The target was a bacterial acylphosphatase: MTVRWLVRGRVQGVGFRYFVIRRAQAVGLAGWARNLPDGGVEVVARGTDDQLAALENALRVGPPRAEVTGVERQEVPDDPTLPKSFDIR

The starting design was a nanobody: EVQLVESGGGLVQPGGSLRLSCAASGGTLSNYAVGWFRQAPGKEREFVAAIDLGDGSTAYADSVKGRFTISADNSKNTAYLQMNSLKPEDTAVYYCAKDNPNYDDDWGQGTLVTVSS

The two are predicted to dock like this:
Amino acid sequence: MTVRWLVRGRVQGVGFRYFVIRRAQAVGLAGWARNLPDGGVEVVARGTDDQLAALENALRVGPPRAEVTGVERQEVPDDPTLPKSFDIR
Amino acid sequence: EVQLVESGGGLVQPGGSLRLSCAASGGTLSNYAVGWFRQAPGKEREFVAAIDLGDGSTAYADSVKGRFTISADNSKNTAYLQMNSLKPEDTAVYYCAKDNPNYDDDWGQGTLVTVSS
């Protein structure tokens, strides 16, 4: 299953994308994270429901310097071009 | 504001080793996550490794796991990338960066690593 999250808040410049890679690797998710022009962070991941739930819980917390105010979830079609590992864009 | 400068690049033979440095100035590195990235000619920049100095956790790209080690020395205000078992495909300009302060990344000049016979 592939999920896209939009993370809102004070989430750029606080190590958020590095935090996401560490958490995604710990649970075995493939995907990527990137900063958006509007100040948010976009995260896309493919995995099991349990793996995706674990990452989503981590996104709602963020690293210590982040202030997450919202996490929007959207299920998206599987994309065969997703990396086999987790990347930063 | 903390600024990072890369150094330690050079020419090395396949199978060789090299240690890159990411020196911080204008503040302490201890409050940041630091990442290494690289860009080969004609390719997009890619993630290599990161260390969070707050809790010491690390992450590595699959292509470098087992060969590269990221570390930091707070007394020298510097992060390091130890690169072992180097391959020609590791040839690139290597950049270090702290957590992105906005949606655009700030990139320095980098340090060139060439792996060739």

The site centred on the target's Gln12–Gly15 loop and the helix bearing Arg17, Tyr18, Ile21 and Arg22, flanked by Asn35, Arg65 and Ile88. The binder laid CDR3 along the loop, with framework Phe37 and Phe47 against target Ile88. Both chains are numbered sequentially, and all replacements are in the binder. Structures and outcomes alike were computed by a prediction model, and none was measured.

A59S/D99T/N102T yielded a binder predicted to grip the target much less firmly than the starting design. Binder Ala59 had touched target Arg22, Asp99 had hydrogen-bonded to the backbone of target Val14, and Asn102 had reached target Asn35. The variant could not be placed reliably, leaving the cause open.

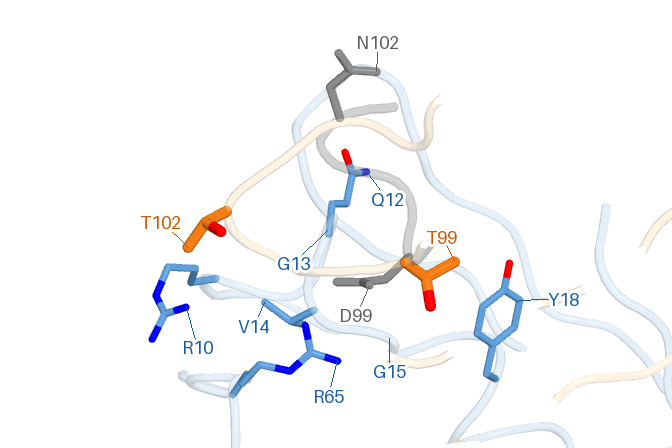
D99T and N102T on the earlier pose near target Gln12–Gly15, with old side chains gray, new ones orange and target residues blue. Here and below, any dashes link polar atoms that lie close in one sampled model; some don't hold up in repeat predictions, and the text doesn't count them.

P101Y/N102S/Y103H left predicted potency about unchanged. In CDR3, Tyr101 gained packing against target Gln12 and Gly13, while positions 102 and 103 lost backbone hydrogen bonds to target Asn35 and Gln12. Gain and loss may have cancelled.

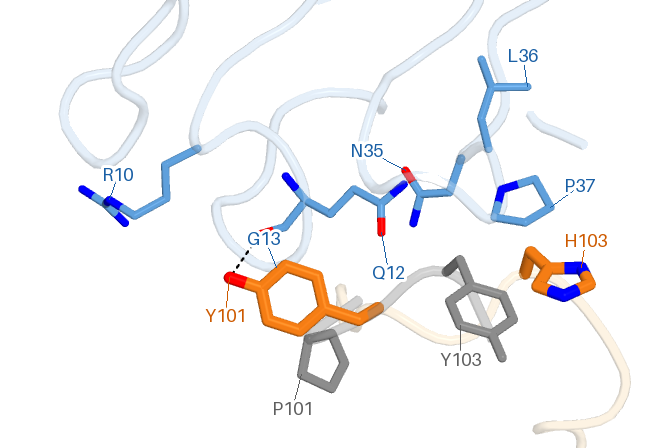
Y103H and P101Y beside target Gln12, Gly13 and Pro37.

With N31D/Y32F/Y103F, predicted affinity stayed roughly flat. Binder Asp31 kept the backbone hydrogen bond to target Arg65, which Phe32 still only grazed. Phe103 traded the bond to target Gln12 for broader packing along Asn35–Pro37, so neither tyrosine hydroxyl seemed essential. The starting sequence remained the working design.

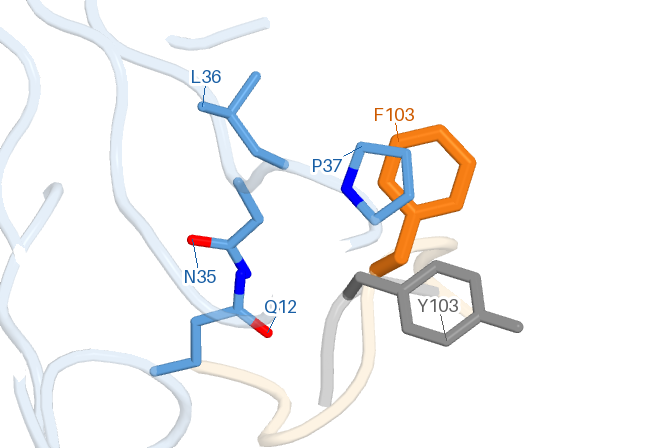
Y103F beside target Asn35, Leu36 and Pro37.

Set against it, A33V/A59V/Y103G was far superior in predicted binding and became the working design. Val33 in CDR1 stayed on target Tyr18, and Val59 in CDR2 reached target Ile21 as well as Arg22. Gly103 gave up the ring's contacts and made a backbone hydrogen bond to target Asn35. Fuller hydrophobic packing and a less crowded CDR3 were both plausible explanations.

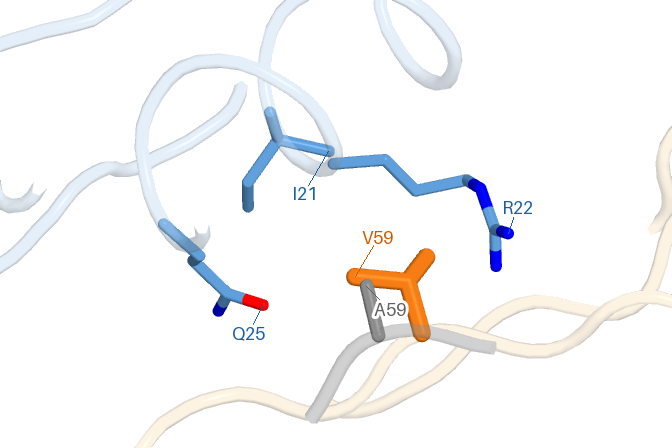
A59V beside target Ile21, Arg22 and Gln25.

N31Y/D99M gave a much weaker predicted grip, with no dependable pose. Binder Asn31 had bonded to target Arg65, and Asp99 by now both hydrogen-bonded to the backbone of target Gly15 and formed a salt bridge with Arg17. Methionine cannot replace a carboxylate in those roles, which made it the likelier cause.

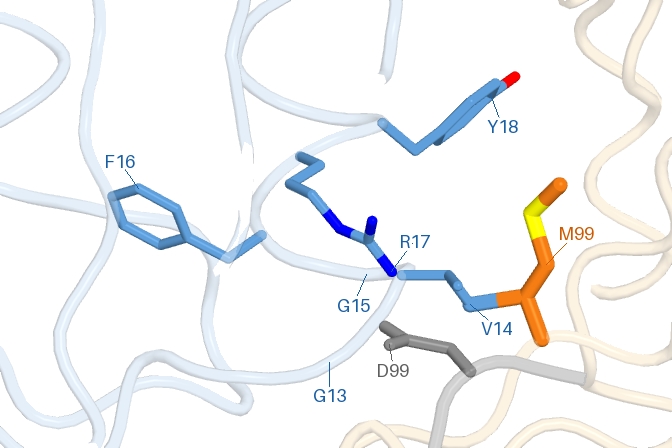
D99M beside target Gly13–Tyr18.

V59T/G103T/D105Q rendered the binder more potent in the prediction and was carried forward. Thr59 only brushed target Arg22, while Thr103 made backbone hydrogen bonds to target Arg17 and Asn35. Gln105 exchanged the Arg17 salt bridge for contacts with target Tyr18, Ile88 and Arg89. The binder also repositioned: its Val33 reached target Val14 and Gly15, its Phe37 met Ile21, and its Phe47 left Ile88. This new seating may have mattered more than any single side chain.

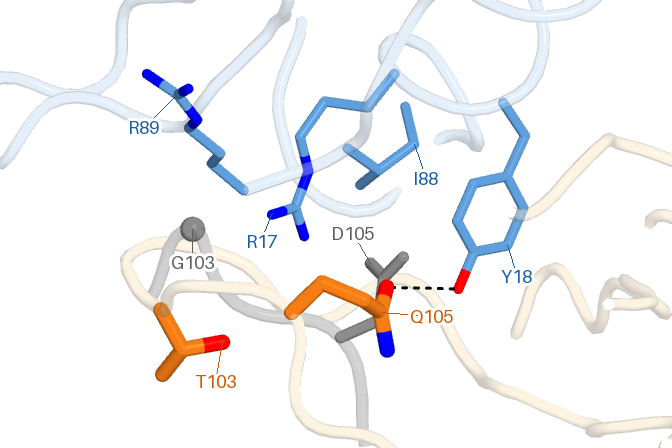
D105Q and G103T near target Arg17, Tyr18, Ile88 and Arg89, with the old binder laid onto the new pose.

Under Y32H/G35I/N102R, predicted affinity fell sharply and no reliable pose emerged. Binder Tyr32 and Gly35 had made only glancing contacts, and Asn102 had a backbone hydrogen bond to target Gln12. Isoleucine may have crowded target Tyr18, or arginine may have been repelled near target Arg17.

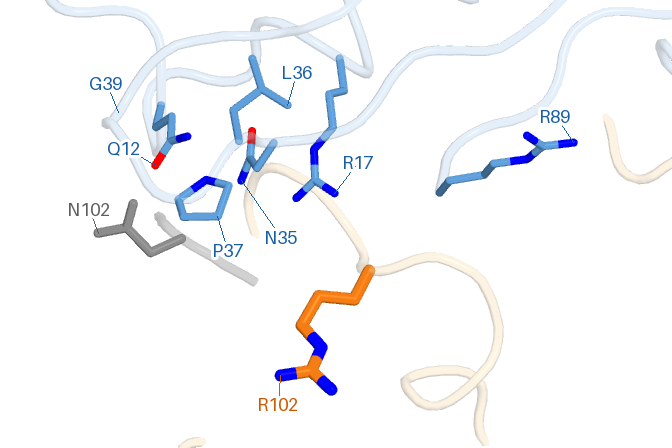
N102R on the earlier pose near target Gln12, Arg17 and Asn35.

N100R/N102R/Q105D proved far inferior to the working design in modelled binding. The arginines kept their backbone hydrogen bonds to target Asn35 and Gln12, but Asp105 found no stable partner. The binder slid back, its Phe47 returning to target Ile88 and its Val33 leaving the target loop. Added positive charge may have suited this arginine-rich site poorly.

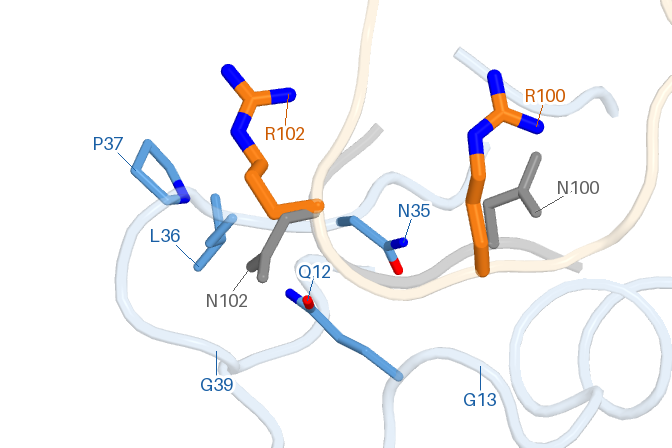
N102R and N100R near target Gln12, Gly13 and Asn35.

D55S/D99M/N100I yielded a binder expected to hold much less firmly, and its placement was uncertain. Binder Asp55 had been peripheral, and Asn100 had a backbone hydrogen bond to target Asn35. Asp99 had engaged the backbone of target Gly15 and Phe16 as well as the charge of Arg17, so its loss was again the main suspect.

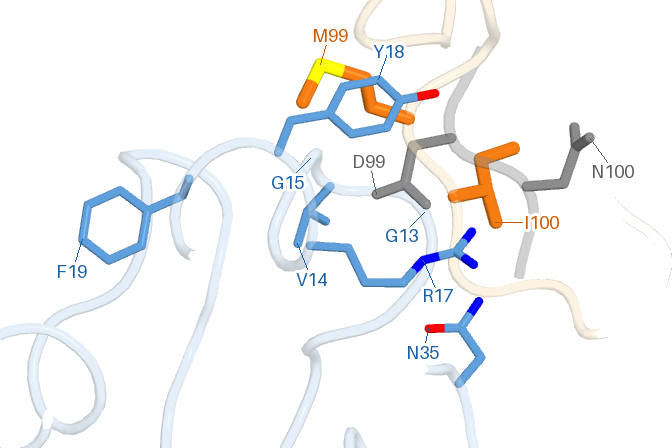
D99M and N100I on the earlier pose near target Gly15, Arg17 and Asn35.

D55I/D99L made the binder far less potent in the model, also without a settled pose. Position 55 had only skimmed target Pro64 and Arg65. Leucine resembles aspartate in shape but cannot accept hydrogen bonds, suggesting that filling the space at binder position 99 was not enough.

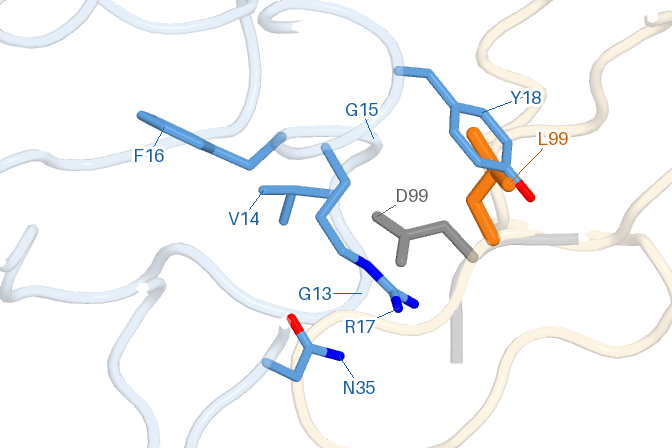
D99L on the earlier pose beside target Gly13–Tyr18.

With N102G/Q105D, predicted affinity rose, and this variant became the working design. Gly102 kept the backbone hydrogen bond to target Gln12, while Asp105 gave up glutamine's contacts and restored the salt bridge to target Arg17. Framework Arg45 and Trp107 gained contacts with target Ile88. The same Q105D had fared badly alongside two arginines, so its value probably depended on the rest of CDR3.

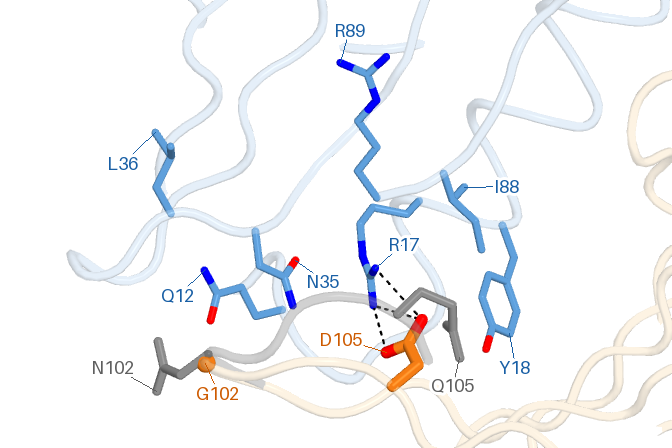
Q105D and N102G near target Gln12, Arg17 and Ile88.

Against this design, Y32D/T59A was far inferior in predicted binding. Binder Asp32 lost the faint contact with target Arg65, and Ala59 still touched target Arg22. These small local changes did not explain the drop, but the pose shifted, pulling binder Val33 off target Val14 and Gly15.

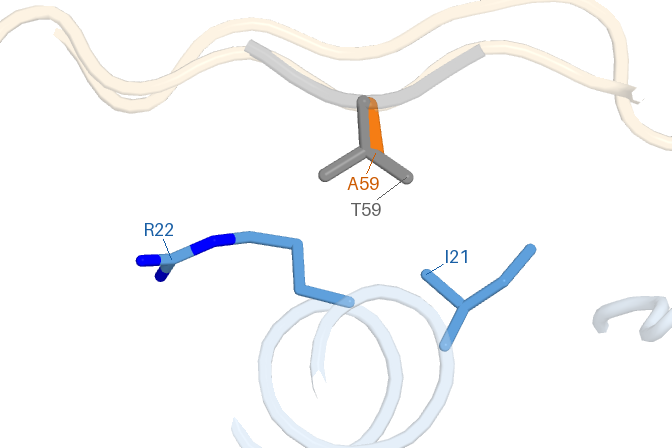
T59A beside target Ile21 and Arg22, with the old binder laid onto the new pose.

Y32F/G35Y/D105E loosened the predicted grip greatly. Binder Phe32 had no lasting contact, Tyr35 packed against target Tyr18 and Ile88, and Glu105 lost the Arg17 salt bridge despite keeping its charge. The binder moved and its Phe37 left target Tyr18, perhaps displaced by the new ring.

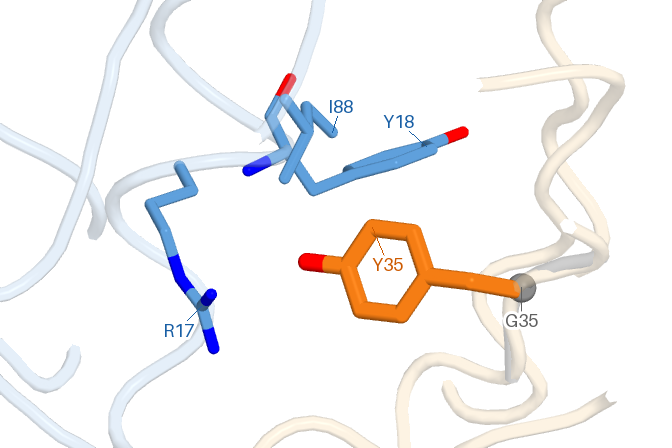
G35Y near target Arg17, Tyr18 and Ile88, with the old binder laid onto the new pose.

N31W/D52Y/P101N rendered the binder much less potent by prediction. Trp31 lost the hydrogen bond to target Arg65, and Tyr52 abandoned a salt bridge with that arginine to lie against target Tyr18 and Arg22. Asn101 scarcely reached target Gln12. The pose shifted, plausibly because both ties to Arg65 were gone.

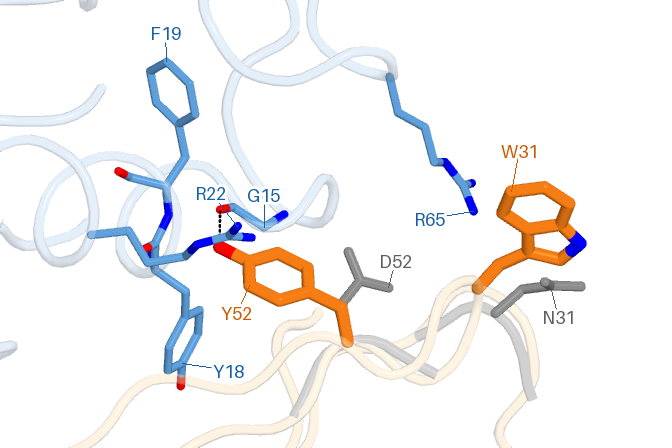
D52Y and N31W near target Tyr18, Arg22 and Arg65, with the old binder laid onto the new pose.

For Y32N/G35N/D99E, computed affinity was sharply down. Binder Glu99 kept the salt bridge to target Arg17 but lost hydrogen bonds to Val14 and Tyr18. Asn32 made no stable contact, and Asn35 of the binder engaged target Tyr18 while Phe37 lost it. Glutamate's extra length or the filling of position 35 could each have disturbed the fit.

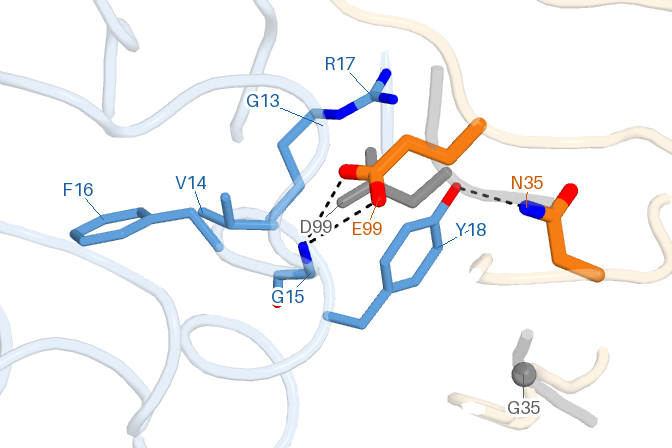
D99E and G35N beside target Gly13–Tyr18.

G54D/P101T/D105W was far inferior to the working design in expected binding. Binder Asp54 remained marginal to target Arg65, and Thr101 kept the packing on target Gln12. Trp105 lay against target Arg17 and Ile88, which apparently did not make up for the lost salt bridge and the shift of binder Val33 off the loop.

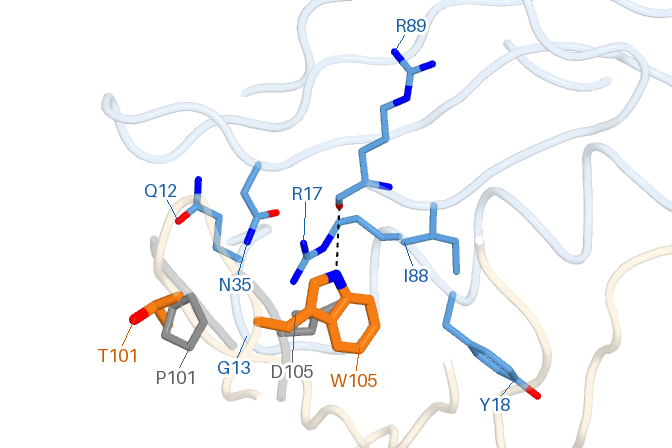
D105W and P101T near target Gln12, Arg17 and Ile88, with the old binder laid onto the new pose.

S57I/T59W/D99G yielded a much weaker predicted hold and no trustworthy pose. Binder Ser57 had grazed target Pro64, and Thr59 had rested on target Arg22, where tryptophan may have been too large. Glycine removed the carboxylate at 99 altogether.

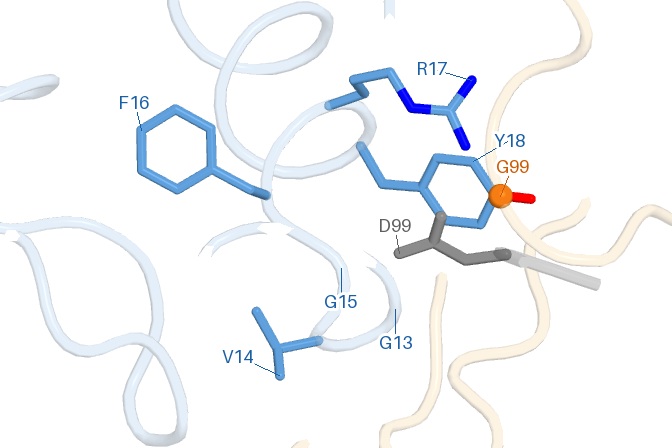
D99G on the earlier pose beside target Gly13–Tyr18.

The best design overall came from the N102G/Q105D variant and differed from the start by A33V/A59T/N102G/Y103T. It was predicted to bind far better, with a confidently modelled interface: EVQLVESGGGLVQPGGSLRLSCAASGGTLSNYVVGWFRQAPGKEREFVAAIDLGDGSTTYADSVKGRFTISADNSKNTAYLQMNSLKPEDTAVYYCAKDNPGTDDDWGQGTLVTVSS

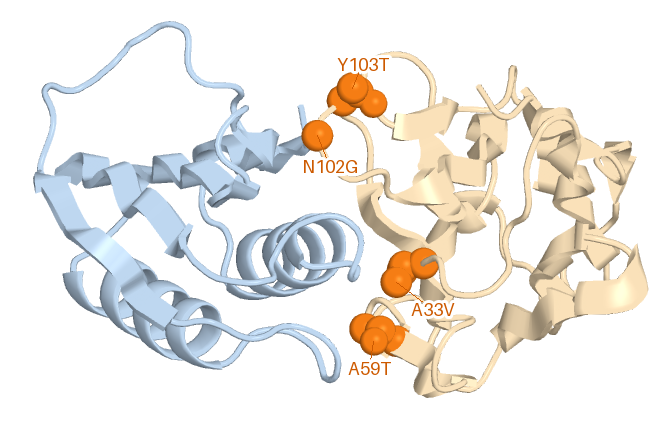
The final complex, with the target pale blue, the binder pale orange and side chains differing from the start as orange spheres.

Above all, the predictions favored aspartate at binder position 99, hydrogen-bonding to the target's Val14–Gly15 backbone and pairing with Arg17. Every variant that replaced it fared far worse, even with glutamate, although it was never changed alone. Further acidic residues met the target's arginines: Asp105 at Arg17, Asp52 at Arg65 and Asp62 at Arg22.

The favored pose put binder Val33 on target Val14, Gly15 and Tyr18, Phe37 on target Tyr18, Ile21 and Ile88, and Phe47 on target Ile21 and Arg22. Modest side chains suited the rest: threonine at 59 and 103, and glycine at 102, where the contact came from the backbone.

The predictions argued, always from combined replacements, against arginine at binder positions 100 and 102, any side chain at 35, and large aromatics at 31, 52, 59 or 105. Once Val33 was seated on the target loop, every variant seen to pull it away was predicted to bind far worse, whatever new contacts it made.